The target is a fluoroacetyl-CoA-specific thioesterase-like domain-containing protein from Pseudomonadota: MSETARLVIGAKGHAALTVTEAESAPRIGSGTIAVLATPVMIRLMEAAALDAVEDSLPEGHHSLGVKLDVAHTAATPVGMRVEAEAELTAIDGRTLTFRVEARDAVETIGAGTHVRVVVEGARFLQRLARKTQAR

The starting design is a 74-residue minibinder: SREERKLRRLIEVFEGYQGKLQELRQAHHKSLREARANGASEEKIEELENAYEAATKRAEKKFVKEWAAVEKAN

Structure prediction before any mutation:
Amino acid sequence: MSETARLVIGAKGHAALTVTEAESAPRIGSGTIAVLATPVMIRLMEAAALDAVEDSLPEGHHSLGVKLDVAHTAATPVGMRVEAEAELTAIDGRTLTFRVEARDAVETIGAGTHVRVVVEGARFLQRLARKTQAR
Amino acid sequence: SREERKLRRLIEVFEGYQGKLQELRQAHHKSLREARANGASEEKIEELENAYEAATKRAEKKFVKEWAAVEKAN
């Protein structure tokens, strides 16, 4: 019943990285200019959401990302630090909604909404296995 | 059955990976708290953050390899 009972609206999580060539748009394949790739910014936002809630879930339960609605509004050069923050803003059953934001040393570079769903790992993998057994 | 045993092994691999990630998060939070309490520089904080990311990437690579091995086994 209470997979989300220990979660608190307003809980925050954080993640950060320093942009290297490995995180750049040309290396990732999302663009041609050597700046932080949008998919990497999005990954960092998801990491922040995990940081906010994952340790408060019951054993054997995990959150899975199901929706991202974010804008990447400013470029960040290689060598600069980027931080992401996620805040839990809503819980609806097993569905968790986060406000997410990323910033570099100069400005906010992205923001939006992220949704995750709490699942029991064993049950989730059982459902997934039915797809591999389909003909 | 064989398929049931394979599924149980995949669940074990998945949960082991999730447990490792939890260990890494908890250790990272502790390291950051201790570093900040000791007045660590921003450079030191960045080193800890980079080390944490590298550790999670290594855990992910190990998970992918172990998962594939279970799927390939007959």

The site combines a helical patch around the target's Ala122, Leu125 and Gln126, the neighbouring strand residue His62, and an acidic helix bearing Asp51, Glu54 and Asp55. The binder's first helix runs across all of these, while its second reaches the target's Glu23, Arg43, Arg81 and Leu125. All structures and binding effects described here are computed, not measured.

Each round edits the working design, the best so far, and its edits are kept only if the variant ranks better.

## Round 1: Gln26Lys

Gln26, on the binder's first helix, only grazes the target's Asp55. Does Gln26Lys, placing a positive charge near that acid, help?

Result: The predicted effect is neutral, and Gln26 stays. Lysine also just brushes Asp55, probably too loosely for the opposite charges to matter.

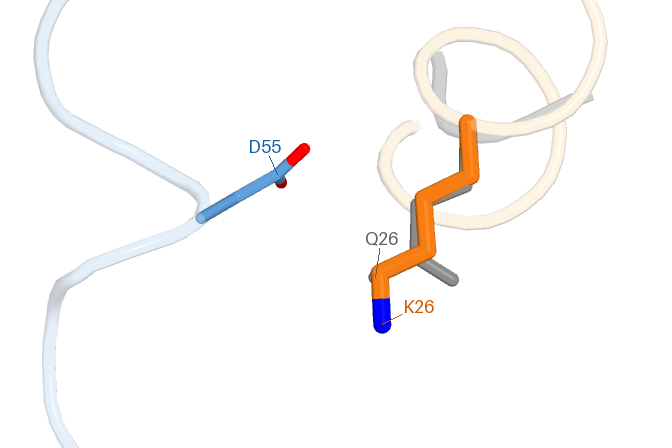
Gln26Lys beside the target's Asp55, with the old side chain gray, the new one orange and target residues blue. Each close-up shows one of several predicted models, with close polar atoms joined by dashes; the discussion ignores those that don't recur across predictions.

## Round 2: Phe14Asp

The binder's Phe14, in the first helix, rests against the target's His62 and Leu125. What does Phe14Asp do?

Result: The variant ranks far worse. The model finds no reliable placement for it, plausibly because a short, charged side chain cannot replace a broad nonpolar ring and is costly to remove from water.

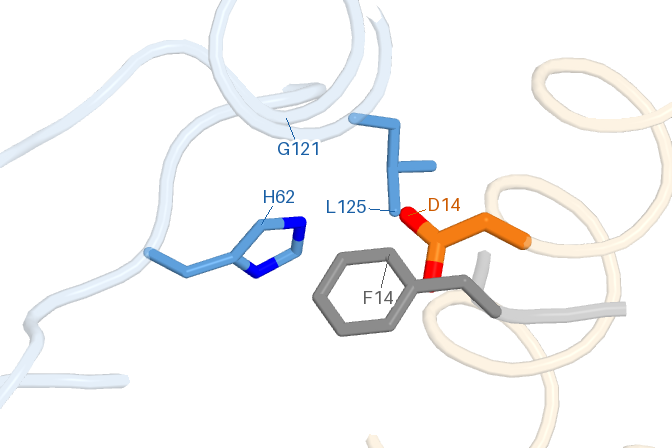
Phe14Asp with the target's His62, Gly121 and Leu125.

## Round 3: Leu7Tyr

Near the start of the binder's first helix, Leu7 lies against the target's Leu125, Gln126 and Ala129. How does the larger side chain of Leu7Tyr fare?

Result: This is a much poorer predicted binder. Its bound position is uncertain, but a rigid aromatic ring may fit badly where leucine meets the target helix.

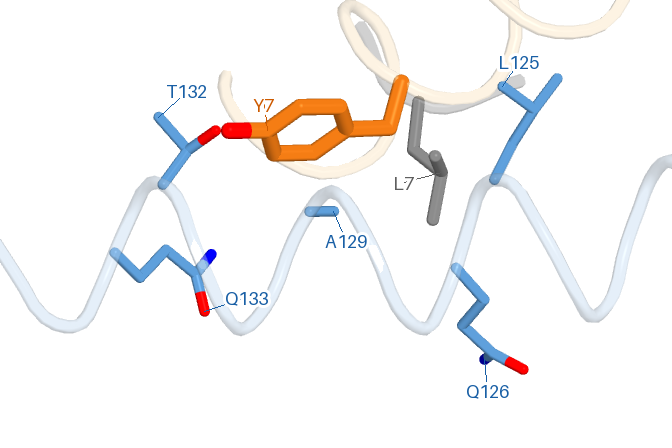
Leu7Tyr with target residues including Leu125, Gln126 and Ala129.

## Round 4: Leu10Ala and Phe14Ile

On the binder's first helix, Leu10 skims the target's Leu125, while Phe14 covers both Leu125 and His62. What follows from Leu10Ala with Phe14Ile?

Result: The pair is expected to reduce affinity greatly. No dependable complex emerges. Both side chains stay nonpolar but shrink, so lost contact surface is a likely cause, though neither edit can be blamed alone.

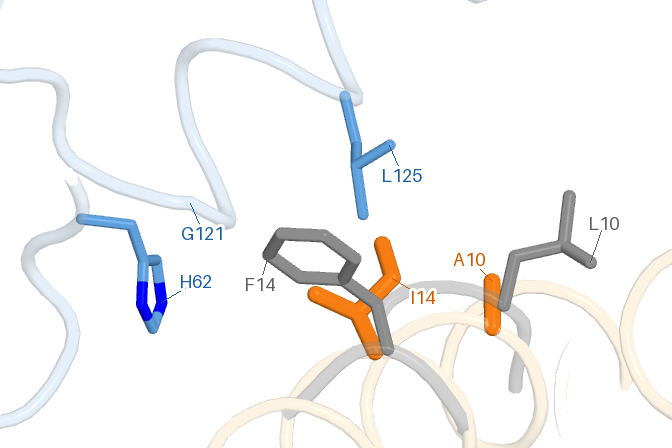
Leu10Ala and Phe14Ile, overlaid on the working design's pose, near the target's His62, Gly121 and Leu125.

## Round 5: Phe14Leu and Glu46Asp

Phe14Leu puts an aliphatic group where the ring meets the target's His62 and Leu125. Glu46Asp shortens a second-helix residue that leans on the target's Arg81. What is their joint effect?

Result: By the model, this variant is far less likely to bind. It cannot be placed with confidence. Leucine may lack the reach and flat face of phenylalanine, although the shorter acid could also contribute.

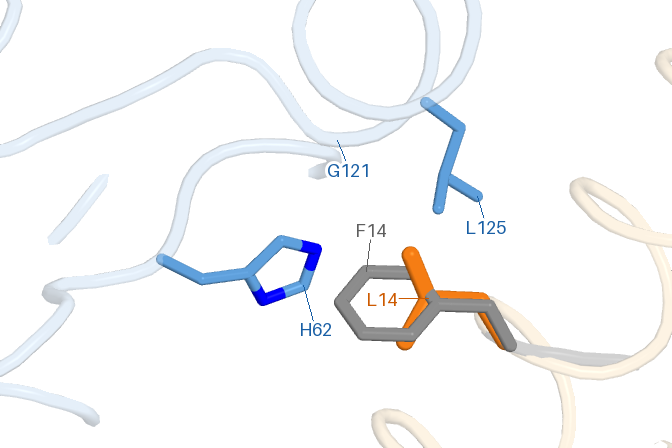
Phe14Leu, overlaid on the working design's pose, with the target's His62, Gly121 and Leu125.

## Round 6: Leu10Ile and Gln22Lys

Leu10 and Gln22, both in the binder's first helix, make only glancing contact with the target's Leu125 and Asp55, respectively. How do Leu10Ile and Gln22Lys change the ranking?

Result: The variant ranks better and becomes the working design. Ile10 now sits against Leu125 and Lys22 against Asp55, though the binder's Lys57 loses its salt bridge to the target's Glu23. Closer nonpolar contact, a positive charge beside an acid, or both may explain the gain.

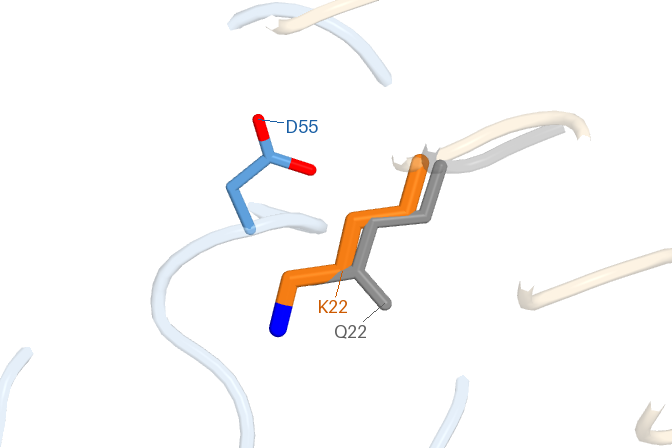
Gln22Lys next to the target's Asp55.

## Round 7: Gln18Met and Asn50Gln

The binder's Gln18, on the first helix, contacts the target's His62, and its Asn50, on the second, brushes the target's Thr18. What do Gln18Met and Asn50Gln bring?

Result: The predicted effect is negative. Met18 still meets His62, Gln50 has no consistent partner, and the binder's Arg36 now lies near the target's Arg81. Repulsion between those arginines may contribute, but the contacts do not single out either edit.

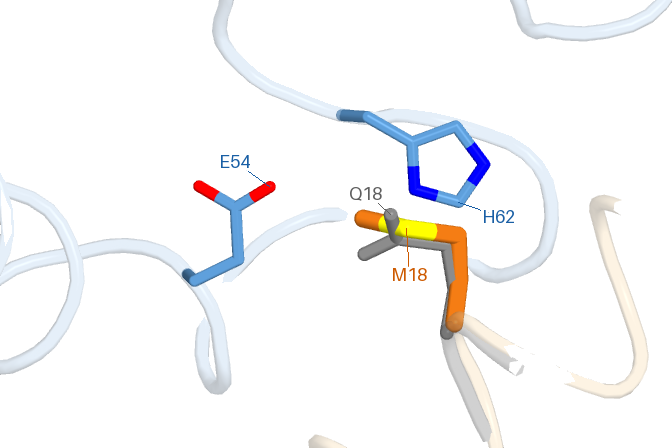
Gln18Met with the target's Glu54 and His62.

## Round 8: Phe14Thr

Phe14Thr offers the target's His62 and Leu125 a small, uncharged, branched side chain in place of the ring they touch. How does it rank?

Result: It ranks far below the working design. No convincing bound arrangement appears, which suggests that threonine is too small and polar to fill the ring's space.

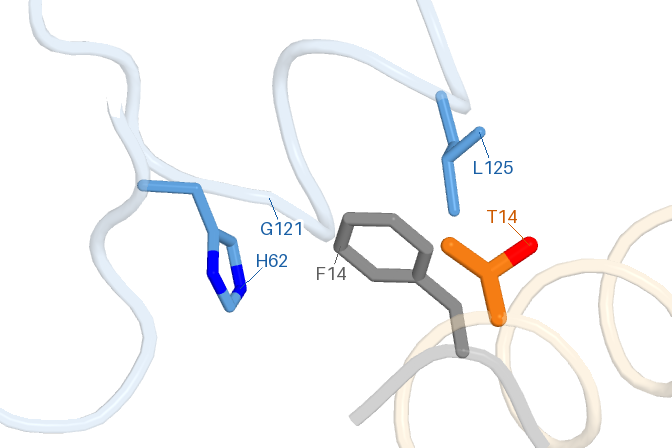
Phe14Thr beside the target's His62, Gly121 and Leu125.

## Round 9: Lys22Asn and Trp67Met

The binder's Lys22 lies against the target's Asp55, and its Trp67, late in the second helix, against the target's Leu125. What happens with Lys22Asn and Trp67Met?

Result: A large loss of affinity is expected. The model cannot position the variant reliably. Removing the charge near Asp55 or the broad indole beside Leu125 could each be responsible.

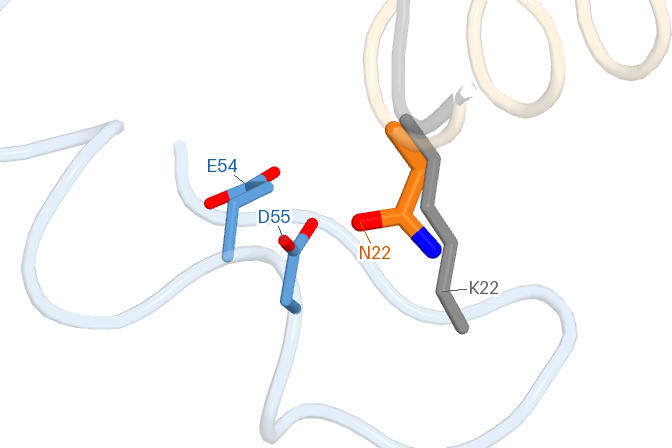
Lys22Asn, overlaid on the working design's pose, near the target's Glu54 and Asp55.

## Round 10: Lys22Tyr and Glu46Leu

The binder's Lys22 and Glu46 each touch an oppositely charged target residue, Asp55 and Arg81. How do the more hydrophobic Lys22Tyr and Glu46Leu compare?

Result: Together they make a far poorer predicted binder. Without a trustworthy pose the cause is unclear, though a bulky ring may be ill suited to the target's acidic helix.

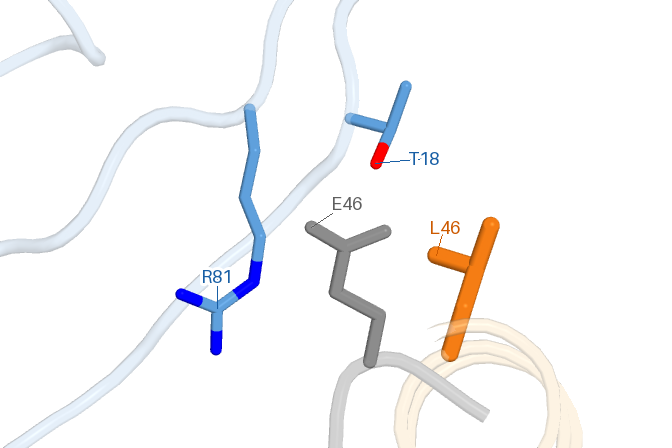
Glu46Leu with the target's Thr18 and Arg81.

## Round 11: Phe14Asn

Phe14Asn sets a neutral amide where the binder's ring contacts the target's His62 and Leu125. What does the model make of it?

Result: The predicted effect is strongly negative. Asn14 reaches Leu125 but not His62, and the binder's Glu15 no longer rests on His62 either. The ring seems to span both target residues and help seat its neighbour.

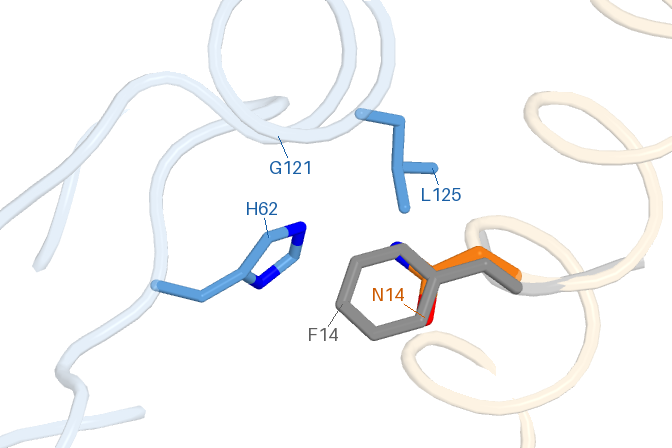
Phe14Asn near the target's His62, Gly121 and Leu125.

## Round 12: Leu7Phe

In the working design, Leu7 touches the target's Leu125 and Gln126. How does Leu7Phe, a ring without tyrosine's hydroxyl, perform?

Result: It ranks much worse. Phe7 touches the same residues, so the contacts alone do not explain the drop. Taken with the tyrosine variant, it points to ring size or shape as the likely difficulty.

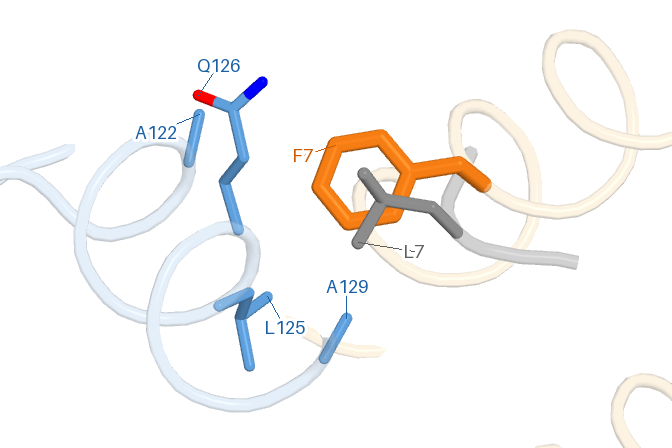
Leu7Phe with the target's Ala122, Leu125, Gln126 and Ala129.

## Round 13: His29Arg and Glu46Val

His29, on the binder's first helix, hydrogen-bonds to the target's Asp51, while the binder's Glu46 meets the target's Arg81. What comes of His29Arg with Glu46Val?

Result: The pair is expected to enhance affinity, and both edits are kept. Arg29 hydrogen-bonds to the backbone of Asp51 and forms salt bridges with the target's Asp51 and Asp55. Val46 only grazes the target's Thr18 and Arg81, and the binder's Arg36 comes near that like-charged arginine. Arg29 looks well matched to the acidic helix, but the gain could come from either edit.

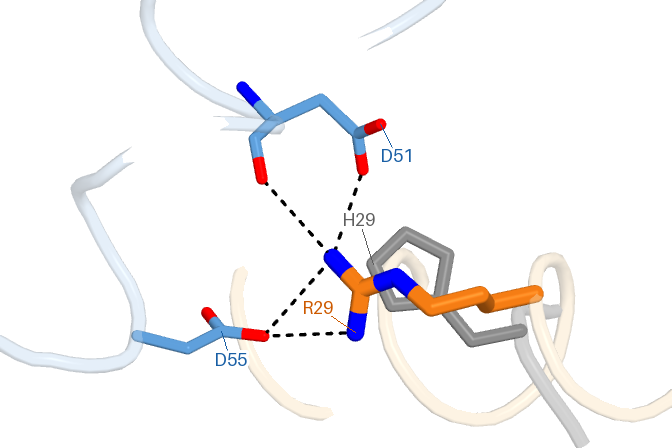
His29Arg beside the target's Asp51 and Asp55.

## Round 14: Glu15Asn and Gln26Lys

The binder's Glu15, in the first helix, lies along the target's His62 and hydrogen-bonds to it, while its Gln26 skims the target's Asp55. Where do Glu15Asn and Gln26Lys leave the design?

Result: It is much less likely to bind, by the model. Asn15 holds no lasting contact, and Lys26 scarcely reaches Asp55. Elsewhere in the binder, Gln18 gains a hydrogen bond to His62 and Lys22 loses its contact with Asp55. Since Gln26Lys alone was neutral in the starting design, the shorter, uncharged Asn15 is the likelier cause.

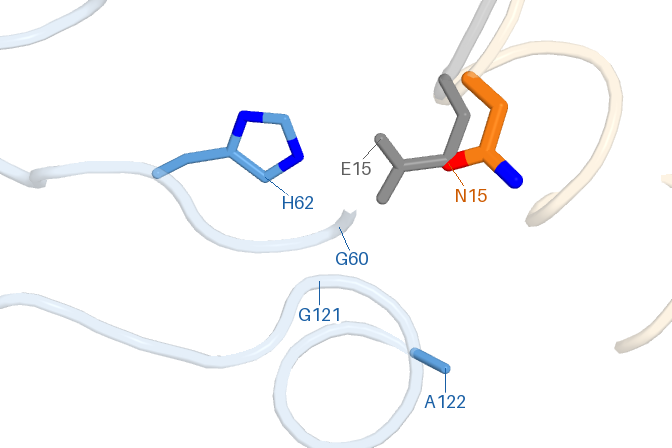
Glu15Asn with the target's Gly60, His62, Gly121 and Ala122.

## Round 15: Ile11Met and Phe14Met

Ile11, on the binder's first helix, nestles against the target's Ala122 and Leu125, a turn from where Phe14 meets the target's His62 and Leu125. What is the effect of Ile11Met with Phe14Met?

Result: The variant is a much poorer predicted binder. Its placement is unresolved. Methionine is nonpolar but flexible, so this patch may need more definite shapes at one or both positions.

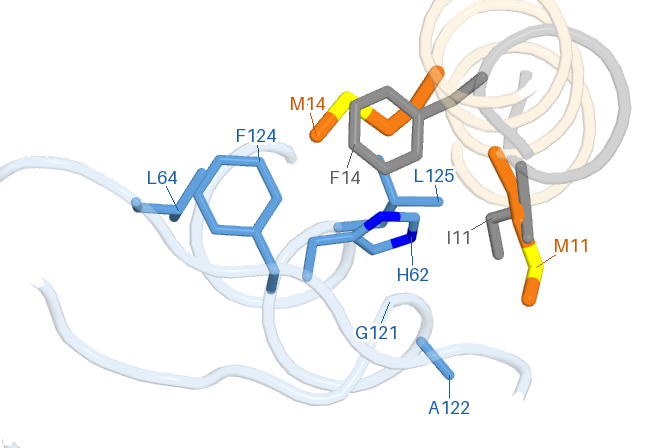
Ile11Met and Phe14Met with target residues including His62, Ala122 and Leu125.

## Round 16: Glu53Asn

Glu53, on the binder's second helix, forms a salt bridge with the target's Arg43 and also sits near the target's Glu23. What does removing its charge with Glu53Asn do?

Result: The predicted effect is positive, and the edit joins the working design. Asn53 hydrogen-bonds to the backbone of the target's Ala16, in a strand. That bond and relief from repulsion by Glu23 apparently outweigh the lost salt bridge.

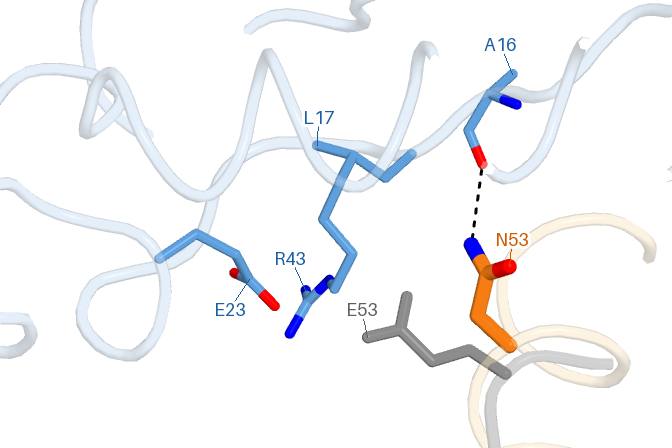
Glu53Asn with the target's Ala16, Leu17, Glu23 and Arg43.

## Round 17: Arg29Asn

The binder's Arg29 forms salt bridges with the target's Asp51 and Asp55 and hydrogen-bonds to the Asp51 backbone. How does Arg29Asn compare?

Result: It ranks about the same, so Arg29 stays. Asn29 hydrogen-bonds to Asp51, and the binder's Gln26 settles against Asp55. Either these contacts compensate or the salt bridges add little, as is common for charges exposed to water.

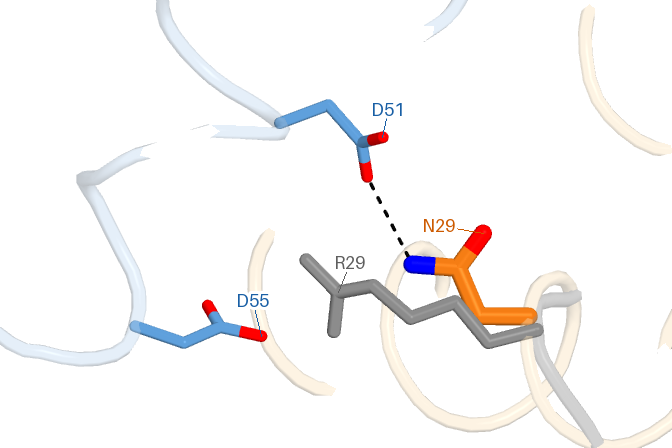
Arg29Asn near the target's Asp51 and Asp55.

## What the predictions favor

The best design comes from round 16, carries Leu10Ile, Gln22Lys, His29Arg, Glu46Val and Glu53Asn, and ranks far better than the start, with a confidently predicted interface: SREERKLRRIIEVFEGYQGKLKELRQAHRKSLREARANGASEEKIVELENAYNAATKRAEKKFVKEWAAVEKAN

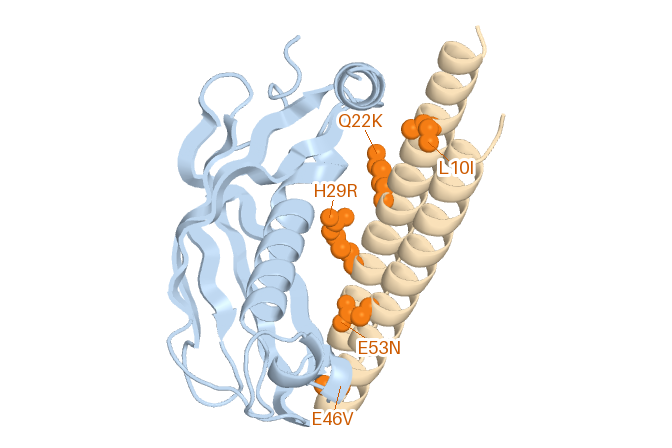
The whole final complex, with the target pale blue, the binder pale orange and side chains that differ from the start as orange spheres.

The predictions favor a closely fitted nonpolar cluster around the target's Leu125, built from the binder's Leu7, Ile10, Ile11, Phe14 and Trp67. Position 7 does much better with leucine than with either aromatic tried. Position 14 favors phenylalanine: small polar replacements rank far worse on their own, as do aliphatic ones in combination with other edits. The evidence for Ile10, Ile11 and Trp67 likewise comes from paired edits.

Beside the target's His62, the model favors the long, hydrogen-bonding Glu15, with Gln18 retained nearby in the binder. Facing the target's acidic helix, it favors designs with lysine at binder position 22 and a hydrogen-bond donor at 29, where arginine and asparagine do about equally well.

On the binder's second helix, Glu49 pairs with the target's Arg81, though no round tests it, and position 46 need not be acidic. Position 53 favors a neutral amide that reaches the target's backbone. The main things to avoid, by these predictions, are an acid at that position, a ring at 7, a shortened, uncharged side chain at 15 and loss of the ring at 14.